Fitting a helical minibinder to a KilA-N protein

A surface that mixes hydrophobic side chains with charged ones poses two chemical problems: a binder must shield the first from water without stranding the second. The target here, a bacterial KilA-N DNA-binding domain-containing protein, presents such a surface. All structures and binding effects below are computed rather than measured.

Target sequence: MTNELIPIQIIENKIFIIRGKKVMIDSDLAQLYEVETRIVNQAIKRNLDRFPQNFMFQVNNEEWQNLRSQFVISSGNYGGRRYLPYVFTEHGVLMLATVLNSQKAIAVSVQIVNAFVKLREMALANKDLSKRVDEIERTLISYARENNTNIEEIFQQLAYLHDITKPKQIGFNAED

Starting binder, 77 residues: SDGDEARRARMLARYLRLLVRLIERAERDARRRIAALEASDDGDDDERRARIAKYRRLLRTFRRDKRALRRAIRQLQ

A model of the two together, with the target as the first chain:
């Protein structure tokens, strides 16, 4: 049995981007929490009022196919699933840990949230690469907007990543 | 630590690979739009040529961007 810290690499490899949000899949969370997915689903069903759509949502077929195509090499076993999975945002991961009410789930959820934050910090750690990435993102967003349609998934994903990577004003919030 | 840095590099490489895939989708869309403009006789010939030239400049930019991203991915591995 491993100690209480999960290697951060395992956690980071299970983070996906859907609807412009960083999310983790229900079965991956169950695996990290060392519980059966059924127990996760039962906890959700008993506490549905704590999981608004911005905490947890079910992916559709198109999102599921796009998700599978992103992780051909390092993906877990997502084949053979009968139902479209639920995915959890950062806040949903914290709420699920609270509902499961275990020290393991709480400790793991903190590690998962830290991994979400570190993805942004890694993008900013190399000034030259960060500047290049920012220019590429702006070009893709501009292209999607000017050409108006067929890259809606691209626009949604980049808009989310762009929001996360921008500095936020602290204490001066009237403008957004 | 060396383990933490290697982990961060792998996650960044995954993000850069996502950007490459998004660029490739935009390239396919731009090529389709050029083909439509070349097949069309509608509108001003000068305007049509200018729009095709704009898409071709974008395709060159996309190609340079992909090369830079792929180089960064190799450096992170």
């Amino acid at each position: 049995m491993t100690n209480e810290l999960i290697p951060i690499q395992i956690i980071e490899n299970k983070i996906f981007i859907i609807r412009g949000k960083k999310v983790m899949i229900d079965s991956d969370l169950a695996q990290l929490y060392e519980v059966e997915t059924r127990i996760v689903n039962q906890a959700i069903k008993r506490n549905l009022d704590r999981f608004p759509q911005n905490f947890m949502f079910q992916v559709n077929n198109e999102e599921w196919q796009n998700l599978r195509s992103q992780f051909v090499i390092s993906s877990g076993n997502y084949g053979g699933r009968r139902y479209l999975p639920y995915v959890f945002t950062e806040h949903g991961v914290l709420m699920l840990a609270t509902v499961l009410n275990s020290q393991k789930a709480i400790a793991v959820s903190v590690q998962i949230v830290n991994a979400f934050v570190k993805l942004r910090e890694m993008a900013l750690a190399n000034k030259d690469l960060s500047k290049r990435v920012d220019e590429i993102e702006r070009t893709l967003i501009s292209y999607a907007r000017e050409n108006n349609t067929n890259i809606e998934e691209i626009f949604q994903q980049l808009a989310y990543l762009h929001d996360i990577t921008k500095p936020k004003q602290i204490g001066f919030n009237a403008e957004d | 630590s060396d383990g933490d840095e290697a982990r961060r590099a792998r996650m960044l490489a995954r993000y850069l690979r996502l950007l490459v895939r998004l660029i490739e989708r935009a390239e396919r869309d731009a090529r389709r739009r050029i083909a439509a403009l070349e097949a069309s006789d509608d509108g001003d010939d000068d305007e049509r040529r200018a729009r095709i030239a704009k898409y071709r400049r974008l395709l060159r930019t996309f190609r340079r961007d992909k090369r830079a991203l792929r180089r960064a991915i190799r450096q992170l591995q």

The binder lays two helices against target L129, V133, I136, L140 and Y143, with polar contacts to nearby glutamates. Each trial edits the working design, the best so far, and is compared with it.

Trial 1 changes R to L at position 14, L to F at 18 and R to Q at 21. Modeling suggests that the binder gains affinity. The old residues, all in helix 1, make little contact. In a shifted pose, binder L14 meets target I15, F16, I17 and L119, binder F18 lies against target I17, G20, K22 and L158, and binder Q21 hydrogen-bonds to the target backbone at R19 and G20. Covering this strand and loop region probably helps, though no edit is isolated. All three carry forward.

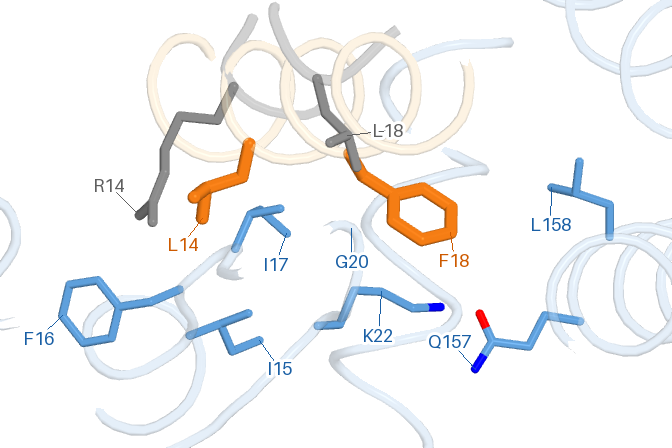
L to F at 18 and R to L at 14 near target I15, I17 and K22, with old side chains gray, new ones orange and target residues blue. Here and below, any dashes link polar atoms that lie close in one sampled model; the description keeps to bonds found in a majority of the models.

Trial 2 changes L to D at position 16. Predicted binding moves sharply downward. The leucine only grazes target L129 and V133, yet aspartate leaves no reliable pose. A charge beside these hydrophobic residues is plausibly costly. Leucine stays.

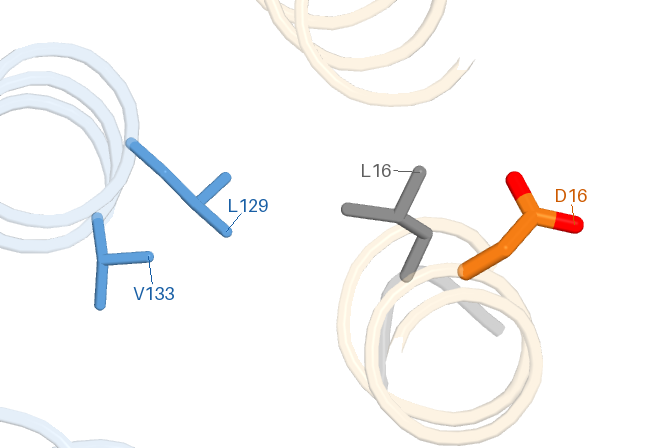
L to D at 16, with target L129 and V133.

Trial 3 changes M to R at position 11, L to I at 12 and Y to L at 15, and is predicted to weaken binding greatly. Position 11 loses target E12 and L119, and position 12 loosens from A123 and L129. Position 15 gives up its packing and its hydrogen bond to target E137. Any of these losses may matter, and the edits are dropped.

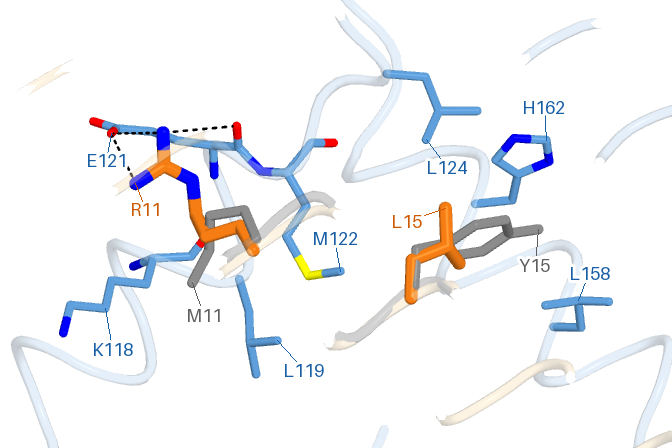
Y to L at 15 and M to R at 11 near target L119 and M122, with the old binder overlaid on the new pose.

In trial 4 the binder is changed from A to R at position 6. What follows is enhanced predicted binding. Neither residue steadily touches the target from this site early in helix 1, so contacts do not explain the gain. The arginine joins the working design.

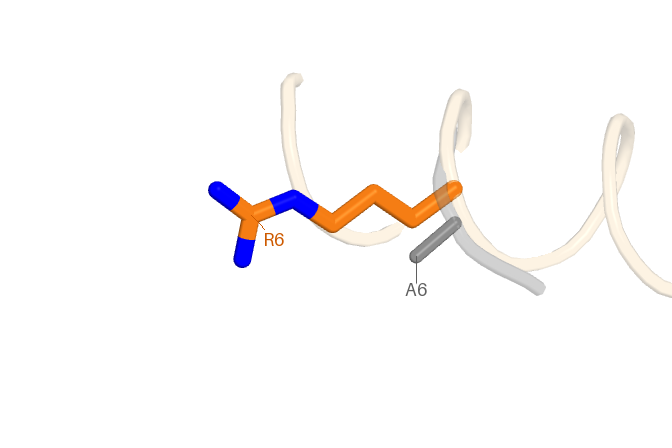
A to R at 6, with no target residue close enough to draw.

Trial 5 changes R to Y at position 10, Y to F at 15 and I to A at 23. Modeling suggests a large loss of affinity. Position 10 loses its hydrogen bond to the backbone of target E12, phenylalanine lacks the hydroxyl that reaches target E137, and alanine surrenders most packing against target I136 and L140. These effects cannot be separated, and none of the edits is kept.

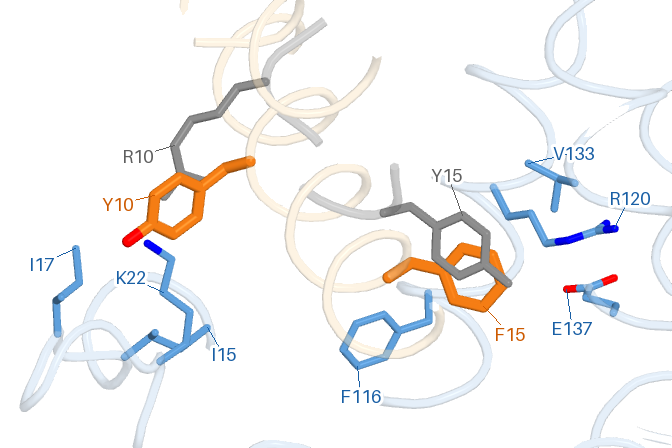
Y to F at 15 and R to Y at 10, with target K22, R120 and E137.

Trial 6 changes L to F at position 14 and R to L at both 17 and 32. The predicted direction for binding is steeply downward. The pose shifts, and position 14 loses target I15, I17, F71 and L119, perhaps because the ring fits poorly. Neither new leucine finds a steady partner. The working design stands.

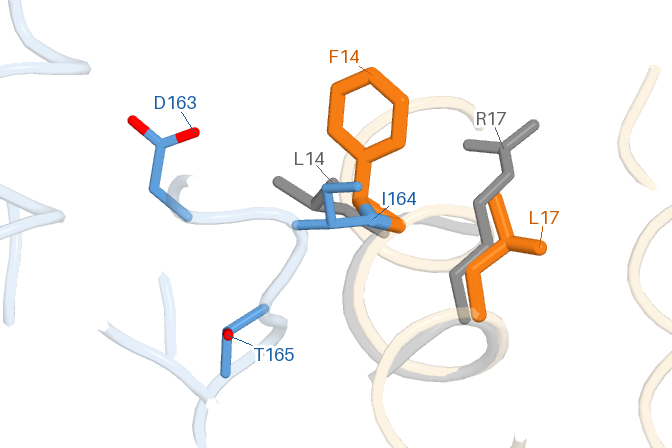
L to F at 14 and R to L at 17 near target D163, I164 and T165, with the old binder overlaid on the new pose.

Trial 7 changes Y to R at position 15, L to M at 16 and Q to D at 21, and is predicted to weaken binding. In a shifted pose, the arginine forms salt bridges with target D134 and E137, and the methionine rests on target L129 and V133. However, position 21 loses its backbone hydrogen bonds, and binder R7 and R10 lose their bonds to target E12. The new contacts apparently fail to compensate, and the edits are discarded.

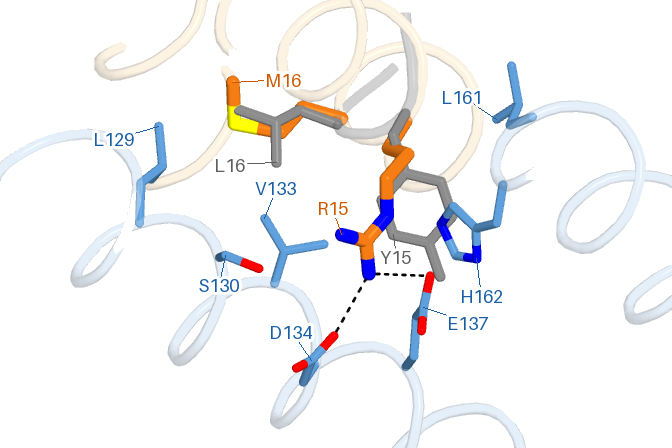
Y to R at 15 and L to M at 16 near target V133, D134 and E137, with the old binder overlaid on the new pose.

Trial 8 changes R to A at position 10. Severe impairment of modeled binding follows. Alanine cannot replace arginine's hydrogen bond to the backbone of target E12 or its contact with N13. Binder L14, Y15 and F18 also lose contacts, suggesting that the arginine helps seat helix 1. It is retained.

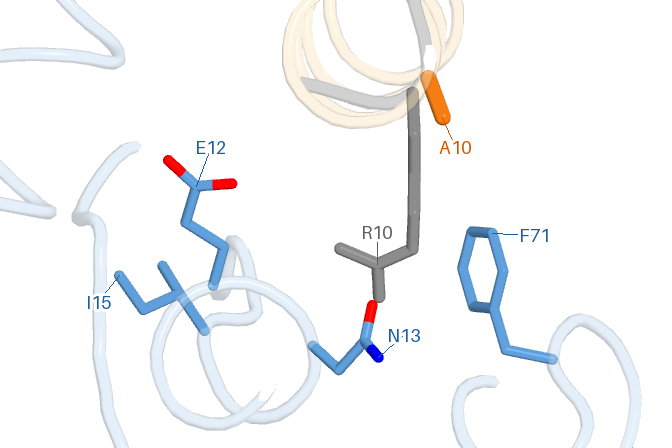
R to A at 10, with target E12, N13, I15 and F71.

Trial 9 changes M to I at position 11. Modeling suggests that the binder loses affinity. Both residues touch target E12 and M122, but isoleucine trades target L119 for A123. Methionine's flexible, unbranched chain may fit this spot better, and it stays.

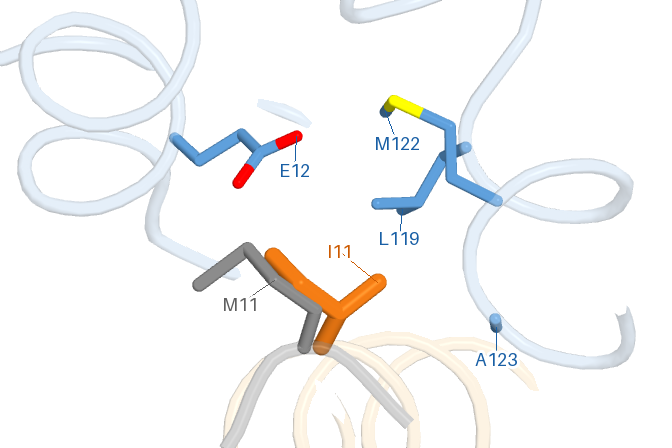
M to I at 11, with target E12, L119, M122 and A123.

Trial 10 changes Y to V at position 15. Predicted binding falls steeply. Tyrosine lies against target L119, R120 and A123 while hydrogen-bonding to E137, whereas valine merely brushes target L161 in a shifted pose. This single edit points to the value of tyrosine's reach, ring and hydroxyl without distinguishing among them. Tyrosine remains.

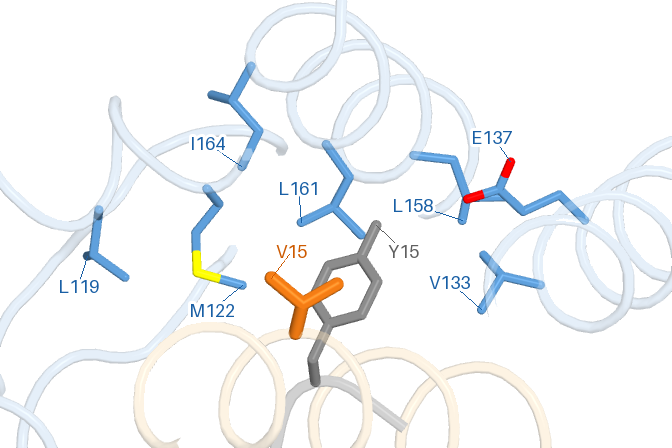
Y to V at 15, with target L119, E137 and L161.

Trial 11 changes R to Q at positions 17 and 25 and Y to F at 55, and is predicted to strengthen binding. Binder R25 sits near the like charge of target K21; glutamine instead hydrogen-bonds to the backbone of target R19 and touches I151. Position 17 remains marginal, while position 55, in helix 2, keeps its packing against target Y143 and N147 but loses a hydrogen bond. Relief of repulsion is a plausible but unisolated cause. All three edits carry forward.

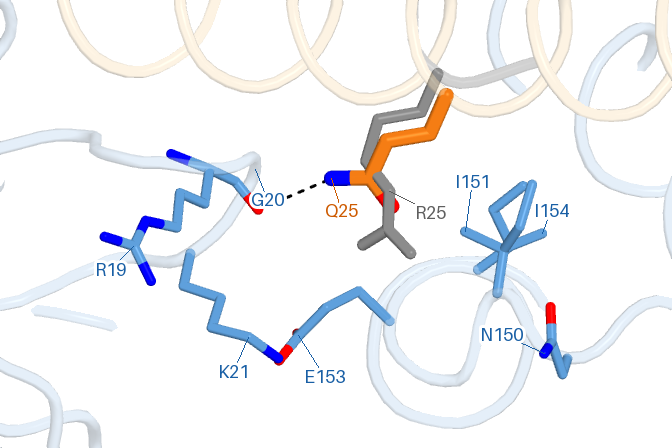
R to Q at 25, with target R19, K21 and I151.

Trial 12 changes R to Q at position 8, M to L at 11 and L to P at 58. What follows is impaired predicted binding. Each position keeps its partners, but binder K54 loses its salt bridge to target E146, and binder F55 leaves target Y143. Proline may distort helix 2, although the other edits could contribute. The working design is unchanged.

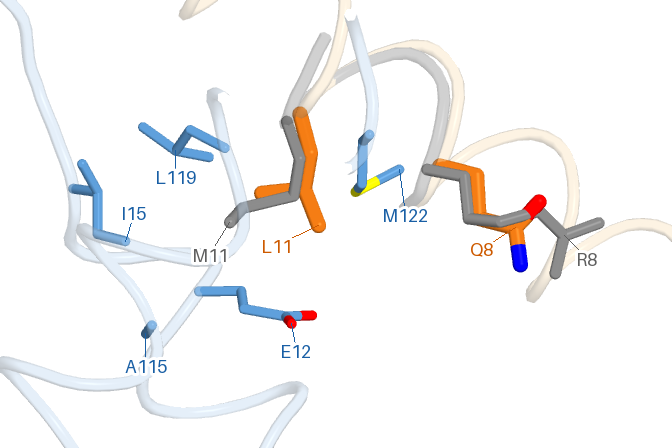
M to L at 11 and R to Q at 8, with target E12, L119 and M122.

Trial 13 changes L to M at position 22, D to E at 29 and A to V at 30. Modeling suggests much lower affinity. Position 22 exchanges target G20 and L140 for F155, and position 29 loses its hydrogen bond to target Y143. Valine still touches that tyrosine but loses alanine's backbone hydrogen bond to it. Larger side chains may crowd the ring. The edits are dropped.

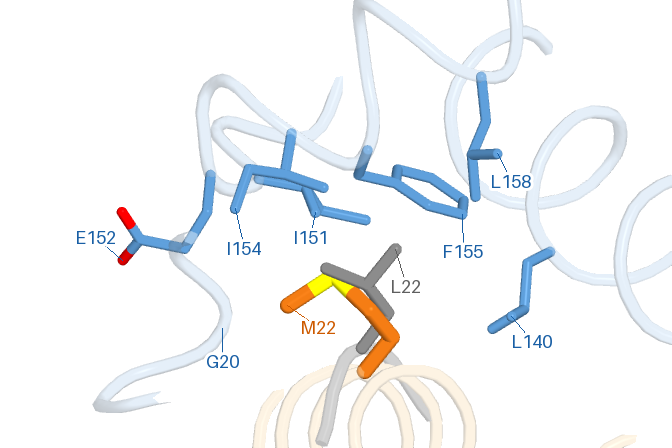
L to M at 22, with target G20, L140 and F155.

Trial 14 changes R to L at position 8, K to R at 54 and D to N at 65. Computed binding turns strongly downward. The three positions keep their respective target partners, M122, E146 and I136. Binder Q21 loses a hydrogen bond to the backbone of target I17, but the contacts do not explain so large a fall. None of the edits is kept.

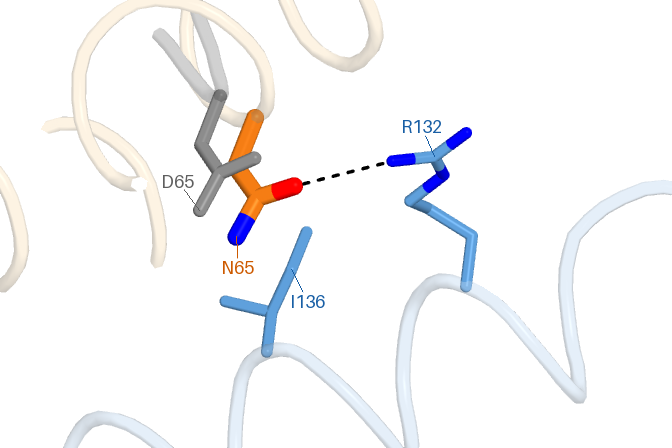
D to N at 65, with target R132 and I136.

Trial 15 changes L to I at position 19, Q to T at 21 and A to V at 30, and is predicted to weaken binding greatly. Position 19 leaves target V133, the shorter threonine loses glutamine's hydrogen bonds to the target backbone, and binder F55 and F62 leave target Y143. All three new residues branch near the backbone, which may also destabilize helix 1. They are discarded.

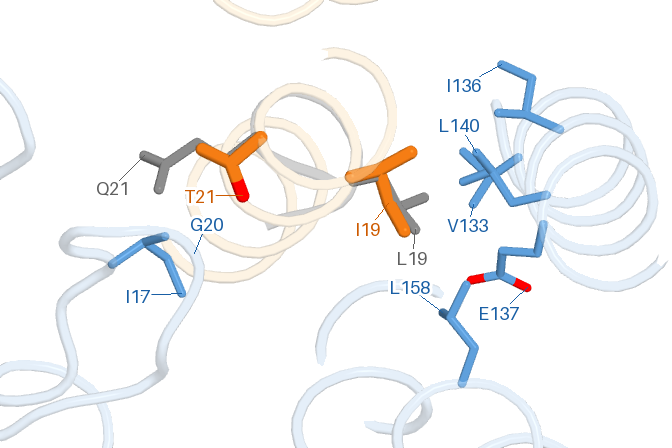
Q to T at 21 and L to I at 19, with target I17, G20 and V133.

The best design combines trials 1, 4 and 11. Its modeled interface is confident, and its predicted binding is far better than that of the starting binder.

Final binder: SDGDERRRARMLALYLQFLVQLIEQAERDARRRIAALEASDDGDDDERRARIAKFRRLLRTFRRDKRALRRAIRQLQ

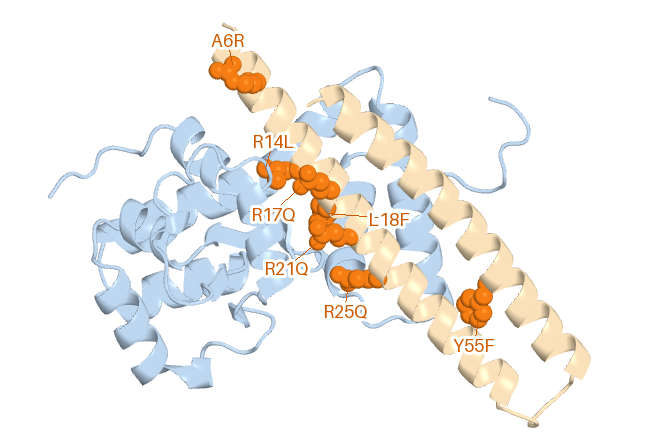
The final complex, with the target pale blue, the binder pale orange and side chains that differ from the start as orange spheres.

The predictions favor a helix 1 that combines hydrophobic packing with well-placed hydrogen bonds. Single edits support arginine at 10 to reach the target backbone, methionine at 11 against target L119 and M122, and tyrosine at 15 toward target E137. Arginine at 6 is also favored, for reasons unclear. Grouped edits suggest leucine at 14 and phenylalanine at 18 over target I17, with neutral glutamines at 21 and 25 along the adjoining loop. Binder L19, L22 and I23 cover the target's hydrophobic helical face, while binder D29, A30, F55, L58 and F62 surround target Y143.

The predictions disfavor aspartate at 16 and small side chains at 10 or 15. Less certainly, they argue against a ring at 14, positive charge at 25, extra bulk at 30 and proline in helix 2. Hydrophobicity alone appears insufficient here, since even isoleucine in place of methionine at 11 lowers predicted binding.